# Reading a nanobody interface through its mutations

The target is a cytoplasmic protein from Bacillota, or possibly one domain of it.

Target sequence: MEKDTLTLLPNGSVIRLKEGTKKLVIYGRKQMLMTEPPRQFDYIGCLYPEGYINPDYTYVFNHEDIEEIIFRGYVDEEEEAFAGNLNE

Starting nanobody, numbered sequentially along the chain: QVQLQESGGGLVQAGGSLRLSCAVSGIRSINIIWYWYRQAPGKQRELVAIINIFEDPRYADSAKGRFTISRDNTKNTVYLQMDNLKPEDTAVYYCNANFLEEDYWGQGTQVTVSS

Predicted starting complex, target first:
């Protein structure tokens, strides 16, 4: 049970993926992409510093795909409560 | 090293159909925006179709209603189904993968439509 619980990075975190150099901003967690078959991803992000533009500049990835955590986003009790429910 | 491989081109009579495929190796992510371009002899390369990670397709006017772009993320492959082909569709077709603002190109596959 505890080994399957992963505390995800908060929204607003800035990261770089193992396969790229462009920085991304996380804006959602535990995203389901309705592909065939459907796939769940730990994160959805947009380009840093541009922010959200449109779906063509939107990226999904898992925690193990992250090469570098550049900035960890804001965390308070609301975030802790929300993040705790993501693993359910 | 990232490599793209197109396939499915060939010679077909007008009114016929072809299905092009393009597979990428060296990228495991589904964060690819796929493009199909074509270039006829003596003409500039032109966009044919785009598909993003949400499978939202967009088409050039010349392709609308006849061509369908799709993707299979389990195979890291993009497809272009070309129906009701016309001699004007004769060209070398290129796939392009845009990954995190980097562009990768295939070598192209010839499509020839005879009248």
């Amino acid at each position: 049970m505890e080994k399957d619980t992963l505390t995800l990075l908060p929204n607003g975190s800035v990261i770089r993926l193992k396969e790229g150099t462009k920085k991304l901003v996380i804006y959602g967690r535990k995203q389901m992409l309705m592909t065939e078959p459907p796939r769940q991803f730990d994160y959805i992000g947009c380009l840093y510093p541009e922010g959200y533009i449109n779906p063509d500049y939107t990226y999904v990835f898992n925690h193990e795909d992250i090469e570098e955590i550049i900035f960890r986003g804001y965390v308070d009790e609301e975030e802790e409560a929300f993040a705790g429910n993501l693993n359910e | 090293q990232v490599q793209l491989q197109e396939s499915g081109g060939g010679l077909v009579q007008a009114g016929g159909s072809l299905r092009l495929s393009c597979a990428v190796s060296g990228i495991r992510s589904i964060n690819i925006i796929w493009y199909w371009y074509r270039q006829a002899p003596g003409k500039q390369r032109e966009l044919v179709a785009i598909i993003n990670i949400f499978e939202d397709p967009r088409y050039a006017d010349s392709a609308k209603g006849r061509f369908t772009i799709s993707r299979d993320n389990t195979k890291n492959t993009v497809y272009l189904q070309m129906d009701n082909l016309k001699p004007e569709d004769t060209a070398v077709y290129y796939c392009n993968a845009n990954f995190l603002e980097e562009d990768y190109w295939g070598q192209g596959t010839q499509v020839t439509v005879s009248s």

All structures and binding effects here are computed predictions, with no experimental measurements behind them.

## Arginine in place of Ile33, asparagine in place of Asp103

What happens when the binder takes arginine in CDR1 and asparagine in CDR3? The pair is predicted to strengthen binding, and this mutant becomes the parent sequence. Ile33 only rested against the target's Asp56, whereas arginine also hydrogen-bonds to that residue's backbone and reaches Tyr57. Position 103 makes no lasting contact either way, so arginine is the likelier contributor, though it is not tested alone.

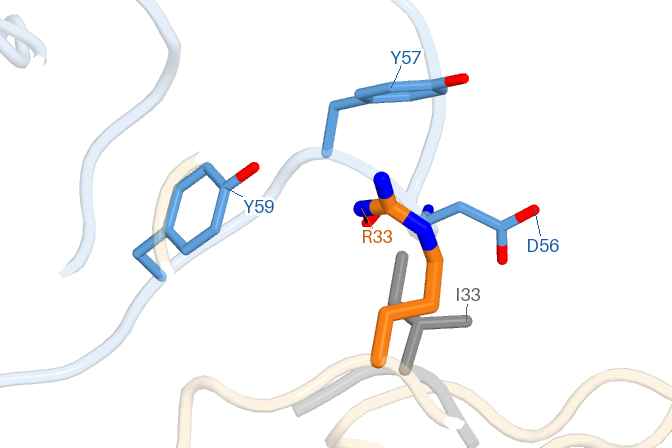
Arginine in place of Ile33 near Asp56, Tyr57 and Tyr59, with the old side chain gray, the new one orange and target residues blue. The close-ups each come from a single predicted structure, whose polar contacts are dashed; the description keeps to bonds found in a majority of the models.

## Isoleucine in place of Glu101

How does a hydrocarbon side chain fare at this CDR3 position? It ranks far lower. Glutamate lay against the target's Leu47 and Tyr57 and hydrogen-bonded to Tyr59. Isoleucine cannot form that bond and touches Lys22 instead, while CDR2 loses some packing. A branched, greasy group may fit this partly polar spot poorly.

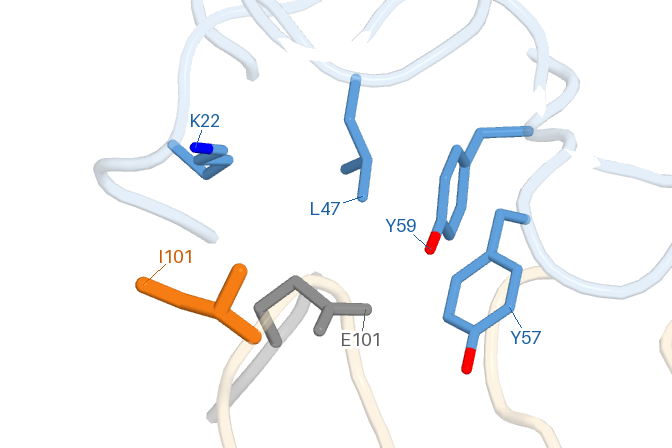
Isoleucine in place of Glu101, with the target's Lys22, Leu47, Tyr57 and Tyr59.

## Leucine in place of Arg33

And if the binder's position 33 becomes leucine? The result is a predicted gain and a new parent sequence. Leucine keeps the packing on the target's Asp56 but gives up the hydrogen bond and the reach to Tyr57. Elsewhere, the binder's Ser29 gains a backbone hydrogen bond to the target's Glu19, while Glu101 loses its bond to Tyr59. These trades do not clearly explain the gain.

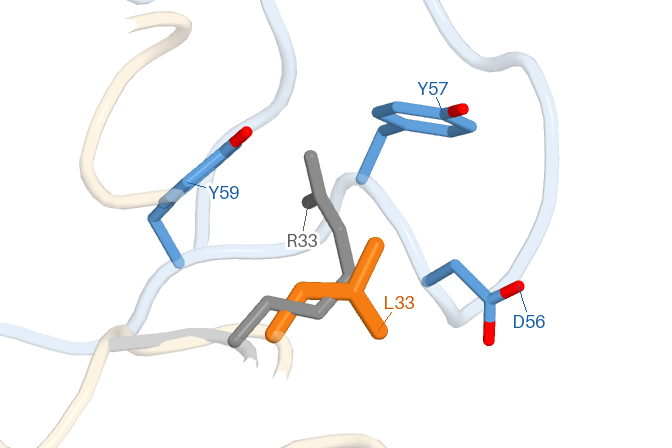
Leucine in place of Arg33, with the target's Asp56, Tyr57 and Tyr59.

## Serine in place of Arg28, asparagine in place of Tyr35

What do smaller side chains do at these CDR1 sites? Predicted binding is about the same, so the parent sequence stays. Position 28 bonds to the target's Glu19 through the backbone, which serine does too. The binder's Tyr35 only grazed the target's Tyr57, so there was probably little to lose.

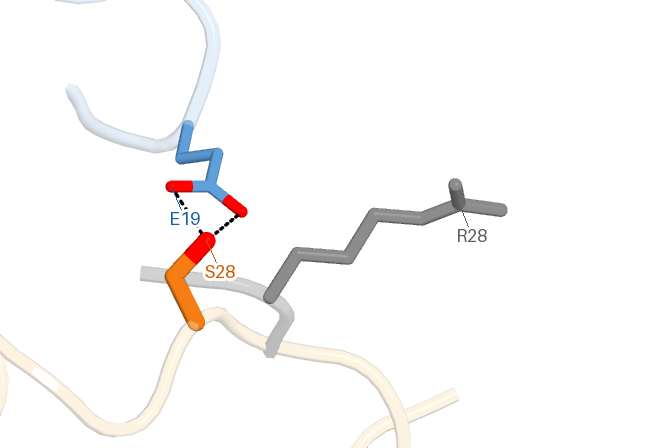
Serine in place of Arg28, beside the target's Glu19.

## Methionine in place of Asn52, serine in place of Arg58

How does CDR2 respond to methionine and serine? The predicted loss is large, and no reliable binding pose emerges. In the parent sequence, Asn52 hydrogen-bonds to the target's Asp56 and Arg58 forms a salt bridge with it. Removing both plausibly leaves that carboxylate short of partners.

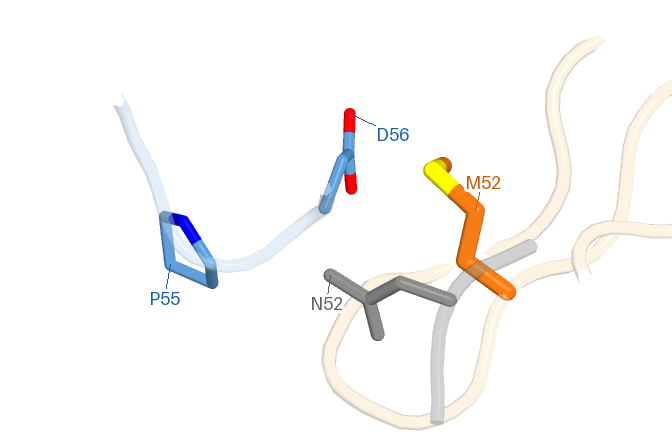
Methionine in place of Asn52, with the target's Pro55 and Asp56.

## Arginine in place of Asn52, methionine in place of Leu100

What about longer side chains in CDR2 and CDR3? This mutant ranks far lower. Arginine forms a salt bridge with the target's Asp56, and methionine adds Leu17 and Lys22 to leucine's contacts with Leu24 and Tyr59. However, the binder's Arg28 and Ser29 lose their backbone bonds to Glu19. Attractive local contacts may come at the cost of shifting the whole binder.

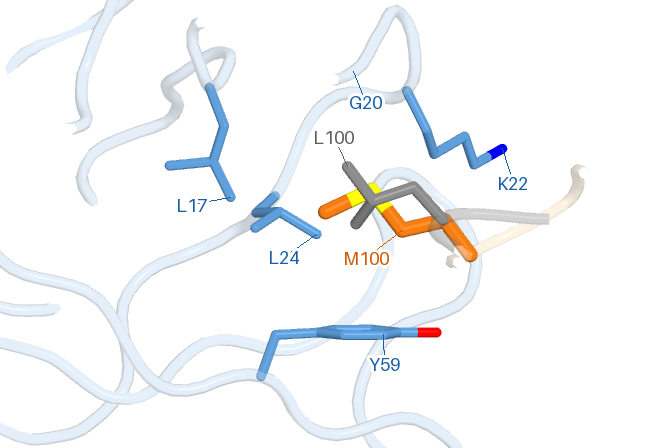
Methionine in place of Leu100, with the target's Leu17, Lys22, Leu24 and Tyr59.

## Methionine in place of Asn52, isoleucine in place of Glu101

What comes of combining these two mutations? They are predicted to weaken binding greatly, and the model cannot place the binder with confidence. Methionine cannot replace asparagine's hydrogen bond to the target's Asp56. Glu101, now lying against the target's Lys22 and Leu47, takes a mutation that already fared badly alone. Either could contribute.

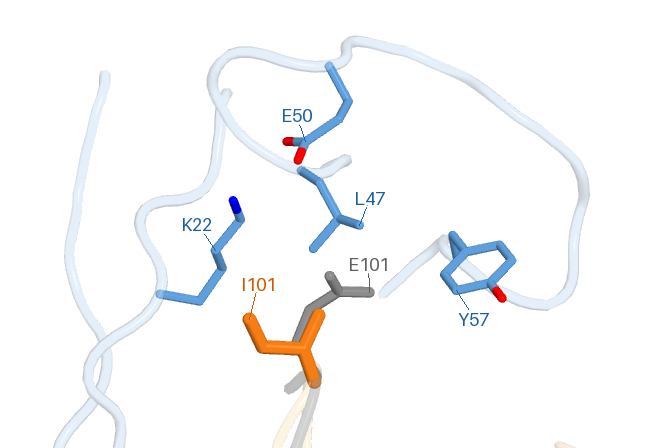
Isoleucine in place of Glu101, with the target's Lys22, Leu47, Glu50 and Tyr57.

## Threonine in place of Tyr35, aspartate in place of Asn52

How does the binder fare with threonine in CDR1 and an acid in CDR2? It ranks lower. Threonine makes no steady contact where tyrosine made hardly any. Aspartate has asparagine's shape but replaces the hydrogen bond to the target's Asp56 with a like charge, making repulsion a reasonable suspect. The backbone bonds to the target's Glu19 also disappear.

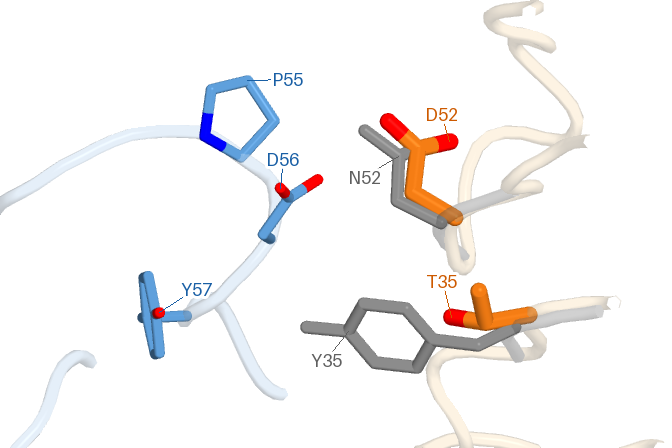
Aspartate in place of Asn52 and threonine in place of Tyr35, with the target's Pro55, Asp56 and Tyr57.

## Phenylalanine in place of Ser29, methionine in place of Asn31

What does a more hydrophobic CDR1 bring? A predicted loss follows. Phenylalanine loses serine's backbone bond to the target's Glu19 and finds no lasting partner. Methionine packs against the target's Leu17 and Tyr59 but lacks asparagine's hydrogen bond to the Val60 backbone. New salt bridges from the binder's Arg28 to Glu19 and Asp65 apparently do not compensate.

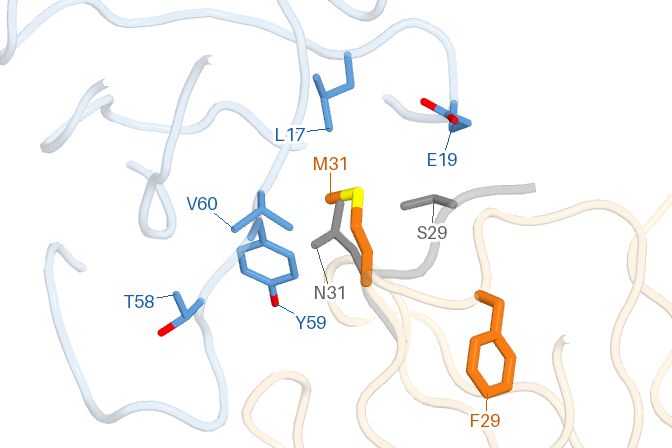
Methionine in place of Asn31 and phenylalanine in place of Ser29, with the target's Leu17, Glu19, Tyr59 and Val60.

## Isoleucine in place of Leu33, leucine in place of Glu101

How do these two aliphatic mutations in the binder perform? Together they rank far lower. Isoleucine still touches the target's Asp56, and leucine adds Tyr57 to glutamate's contacts with Lys22 and Leu47. The contacts explain little beyond a lost bond from the binder's Ser29 to Glu19, but the result echoes earlier ones: leucine seems preferable at 33, and bulky hydrocarbon unwelcome at 101.

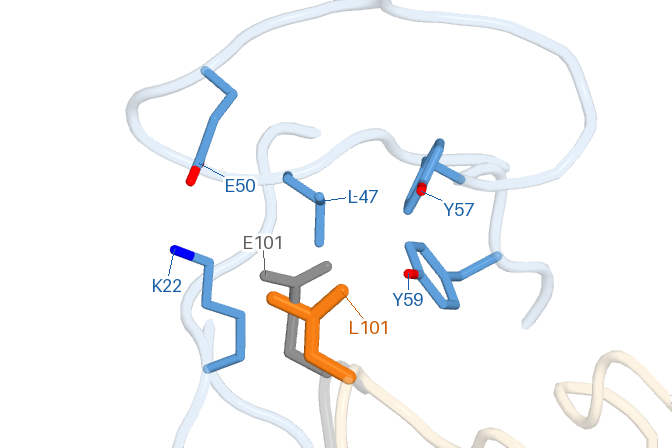
Leucine in place of Glu101, with the target's Lys22, Leu47, Tyr57 and Tyr59.

## Leucine in place of Ile30, valine in place of Leu33

What about two conservative mutations in CDR1? They are predicted to weaken binding. Position 30 still packs against the target's Phe41 and Val60, and position 33 against Asp56, though the binder's Ser29 again loses its bond to Glu19. With the same partners retained, subtle differences in shape may be responsible.

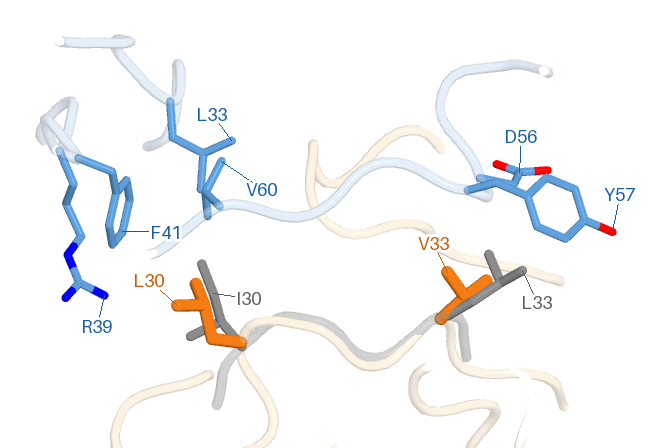
Leucine in place of Ile30 and valine in place of Leu33, with the target's Phe41, Asp56 and Val60.

## Valine in place of Ile30, tyrosine in place of Asn52

What if the binder's position 30 shrinks while 52 grows? A large predicted loss results. Valine keeps the target's Phe41 but no longer reaches Val60. Tyrosine packs against the target's Pro55 and Asp56 and bonds to the Thr58 backbone, giving up the hydrogen bond to Asp56. Neighboring CDR2 contacts rearrange, suggesting that the ring is hard to accommodate.

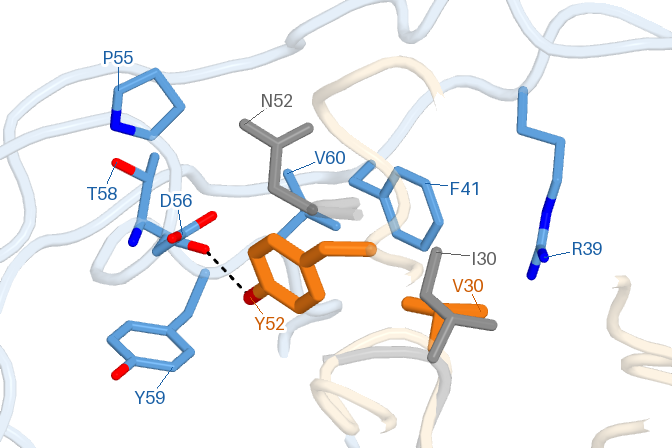
Tyrosine in place of Asn52 and valine in place of Ile30, with the target's Phe41, Pro55, Asp56, Thr58 and Val60.

## Tyrosine in place of Asn31

How does an aromatic ring do at this CDR1 position? The mutant ranks lower. Tyrosine lies against the target's Leu17 and Glu19, abandoning asparagine's packing on Tyr59 and its bond to the Val60 backbone. The binder's backbone bonds to Glu19 go too. Since this mutation comes alone, it supports the idea that the small amide helps seat the loop.

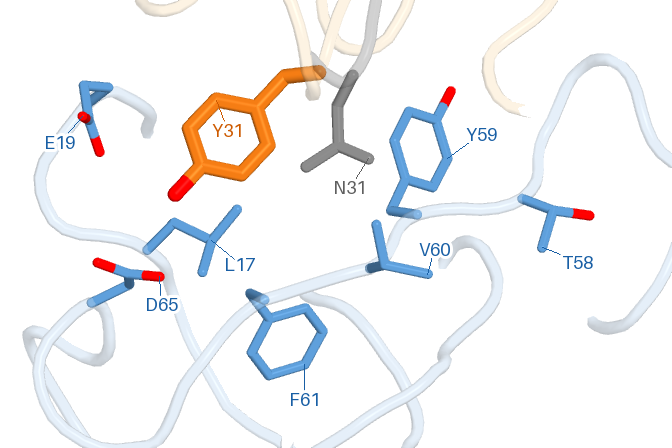
Tyrosine in place of Asn31, with the target's Leu17, Glu19, Tyr59 and Val60.

## Proline in place of Ile30, phenylalanine in place of Leu33

What do two rings do to CDR1? Predicted binding falls sharply. Proline retains the target's Phe41 and Val60, and phenylalanine adds Tyr59 to the Asp56 contact, but the backbone bonds to Glu19 vanish. Proline's rigidity or phenylalanine's bulk could be distorting the loop.

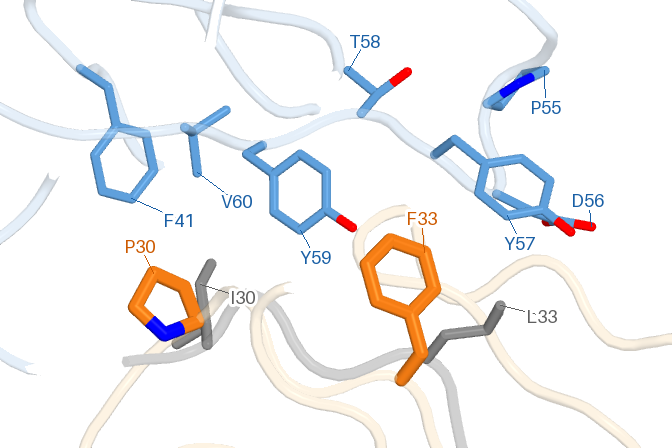
Proline in place of Ile30 and phenylalanine in place of Leu33, with the target's Phe41, Asp56, Tyr59 and Val60.

## Valine in place of Ile30, leucine in place of Ile53

And these modest changes to CDR1 and CDR2? The mutant ranks about level with the parent sequence and is not carried forward. Valine only brushes the target's Phe41 and Val60, where isoleucine packed, while leucine at 53 keeps Val60 and adds the target's Leu33. The effects may offset each other, or both may be small.

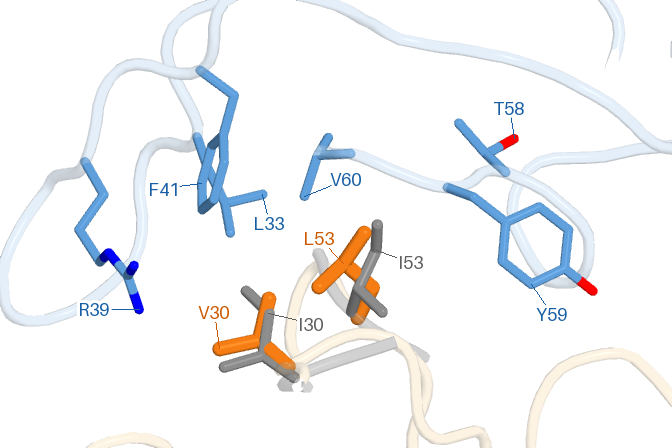
Leucine in place of Ile53 and valine in place of Ile30, with the target's Leu33, Phe41 and Val60.

## Threonine in place of Arg28, tyrosine in place of Trp34

What follows from these two hydroxyl-bearing residues in CDR1? There is no clear predicted change, and the parent sequence stands. Threonine preserves the backbone bond to the target's Glu19 and adds a side-chain hydrogen bond, with no evident net benefit. Neither residue at the binder's position 34 makes steady contact.

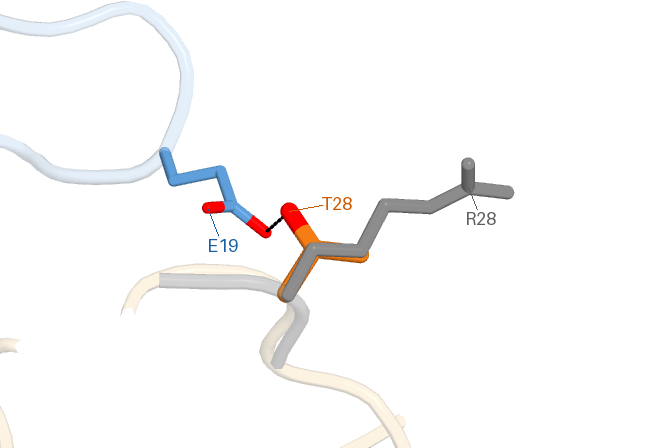
Threonine in place of Arg28, beside the target's Glu19.

## Glycine in place of Ile27, serine in place of Phe54

What happens when the binder trades two hydrophobic side chains for small residues? It ranks far lower. Phe54 packed against the target's Leu33, Pro55 and Thr58, whereas serine scarcely reaches Leu33. Ile27 only grazed the target's Glu19, but flexible glycine may loosen CDR1, whose backbone bonds to Glu19 are lost. Either mutation could be costly.

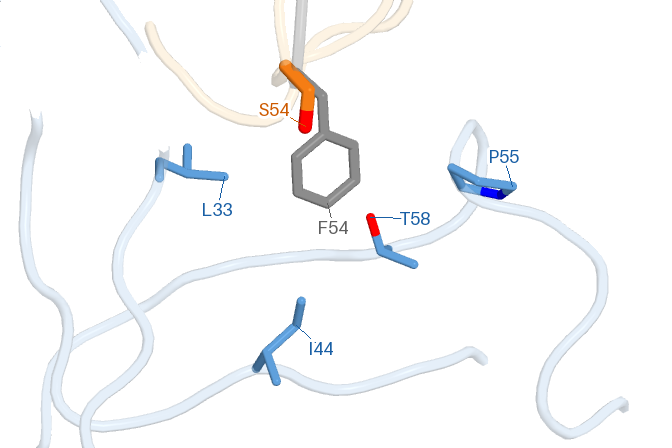
Serine in place of Phe54, with the target's Leu33, Ile44, Pro55 and Thr58.

## Leucine in place of Ile53, glycine in place of Glu101

How does leucine in CDR2 combine with glycine in CDR3? Predicted binding is essentially unchanged, and the mutations are not kept. Leucine again adds the target's Leu33 to its Val60 contact. Glycine gives up Lys22 and Leu47 and just brushes Tyr59. Unless leucine masks a cost, glutamate is dispensable, suggesting that earlier losses at 101 reflect the bulky hydrocarbon introduced.

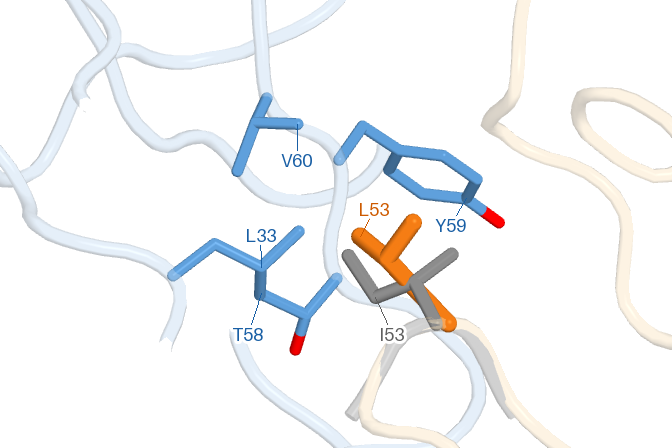
Leucine in place of Ile53, with the target's Leu33, Thr58, Tyr59 and Val60.

## Threonine in place of Arg28, histidine in place of Phe99

What if threonine in CDR1 is paired with histidine in CDR3? This mutant ranks higher and becomes the parent sequence. Threonine bonds to the target's Glu19 through both backbone and side chain, and histidine packs against Glu19 as phenylalanine did. A polar ring may suit that acidic neighbor better. Threonine brought no gain in its earlier pairing, which hints at histidine or the combination, but histidine is never tested alone.

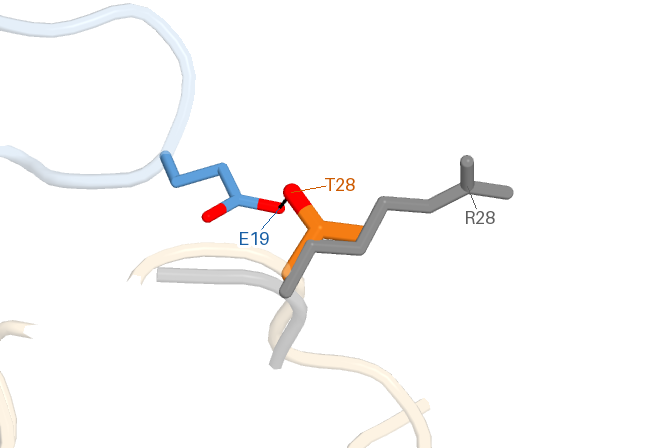
Threonine in place of Arg28, next to the target's Glu19.

## What the predictions favor

That last mutant is the best overall and ranks far higher than the start, with a confidently modelled interface. It carries threonine in place of Arg28, leucine in place of Ile33, histidine in place of Phe99 and asparagine in place of Asp103.

Final sequence: QVQLQESGGGLVQAGGSLRLSCAVSGITSINILWYWYRQAPGKQRELVAIINIFEDPRYADSAKGRFTISRDNTKNTVYLQMDNLKPEDTAVYYCNANHLEENYWGQGTQVTVSS

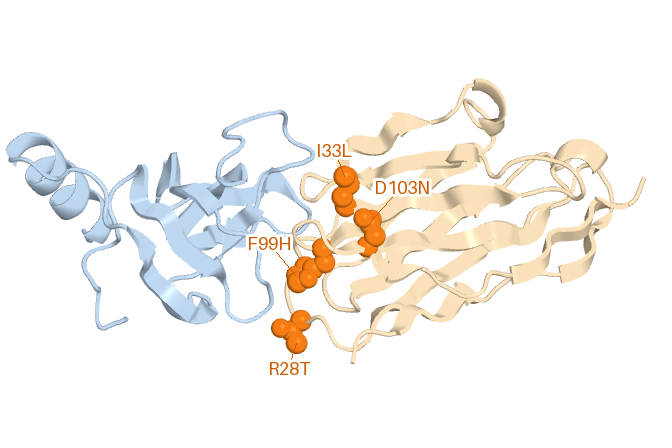
The final complex, with the target pale blue, the binder pale orange and side chains that differ from the start as orange spheres.

The predictions favor a binder that serves two acidic loop residues on the target. Asp56 takes a hydrogen bond from the binder's Asn52, a salt bridge from Arg58 and packing from leucine at 33. Glu19 takes backbone bonds from the binder's positions 28 and 29, with threonine at 28 and histidine at 99 the preferred pair. The binder's Asn31 adds a bond to the target's Val60 backbone.

Hydrophobic side chains supply the rest. The binder's Ile30 covers the target's Phe41 and Val60, with isoleucine or leucine at 53 also against Val60. Its Phe54 meets the target's Leu33, Pro55 and Thr58, and its Leu100 meets Leu17, Leu24 and Tyr59.

The predictions argue against replacing the binder's Asn52, enlarging Asn31, or putting isoleucine or leucine at 101, and they counsel caution in shrinking Phe54. Much of this evidence comes from paired mutations, but it suggests that extra contacts seldom pay when they displace the hydrogen bonds that position the loops.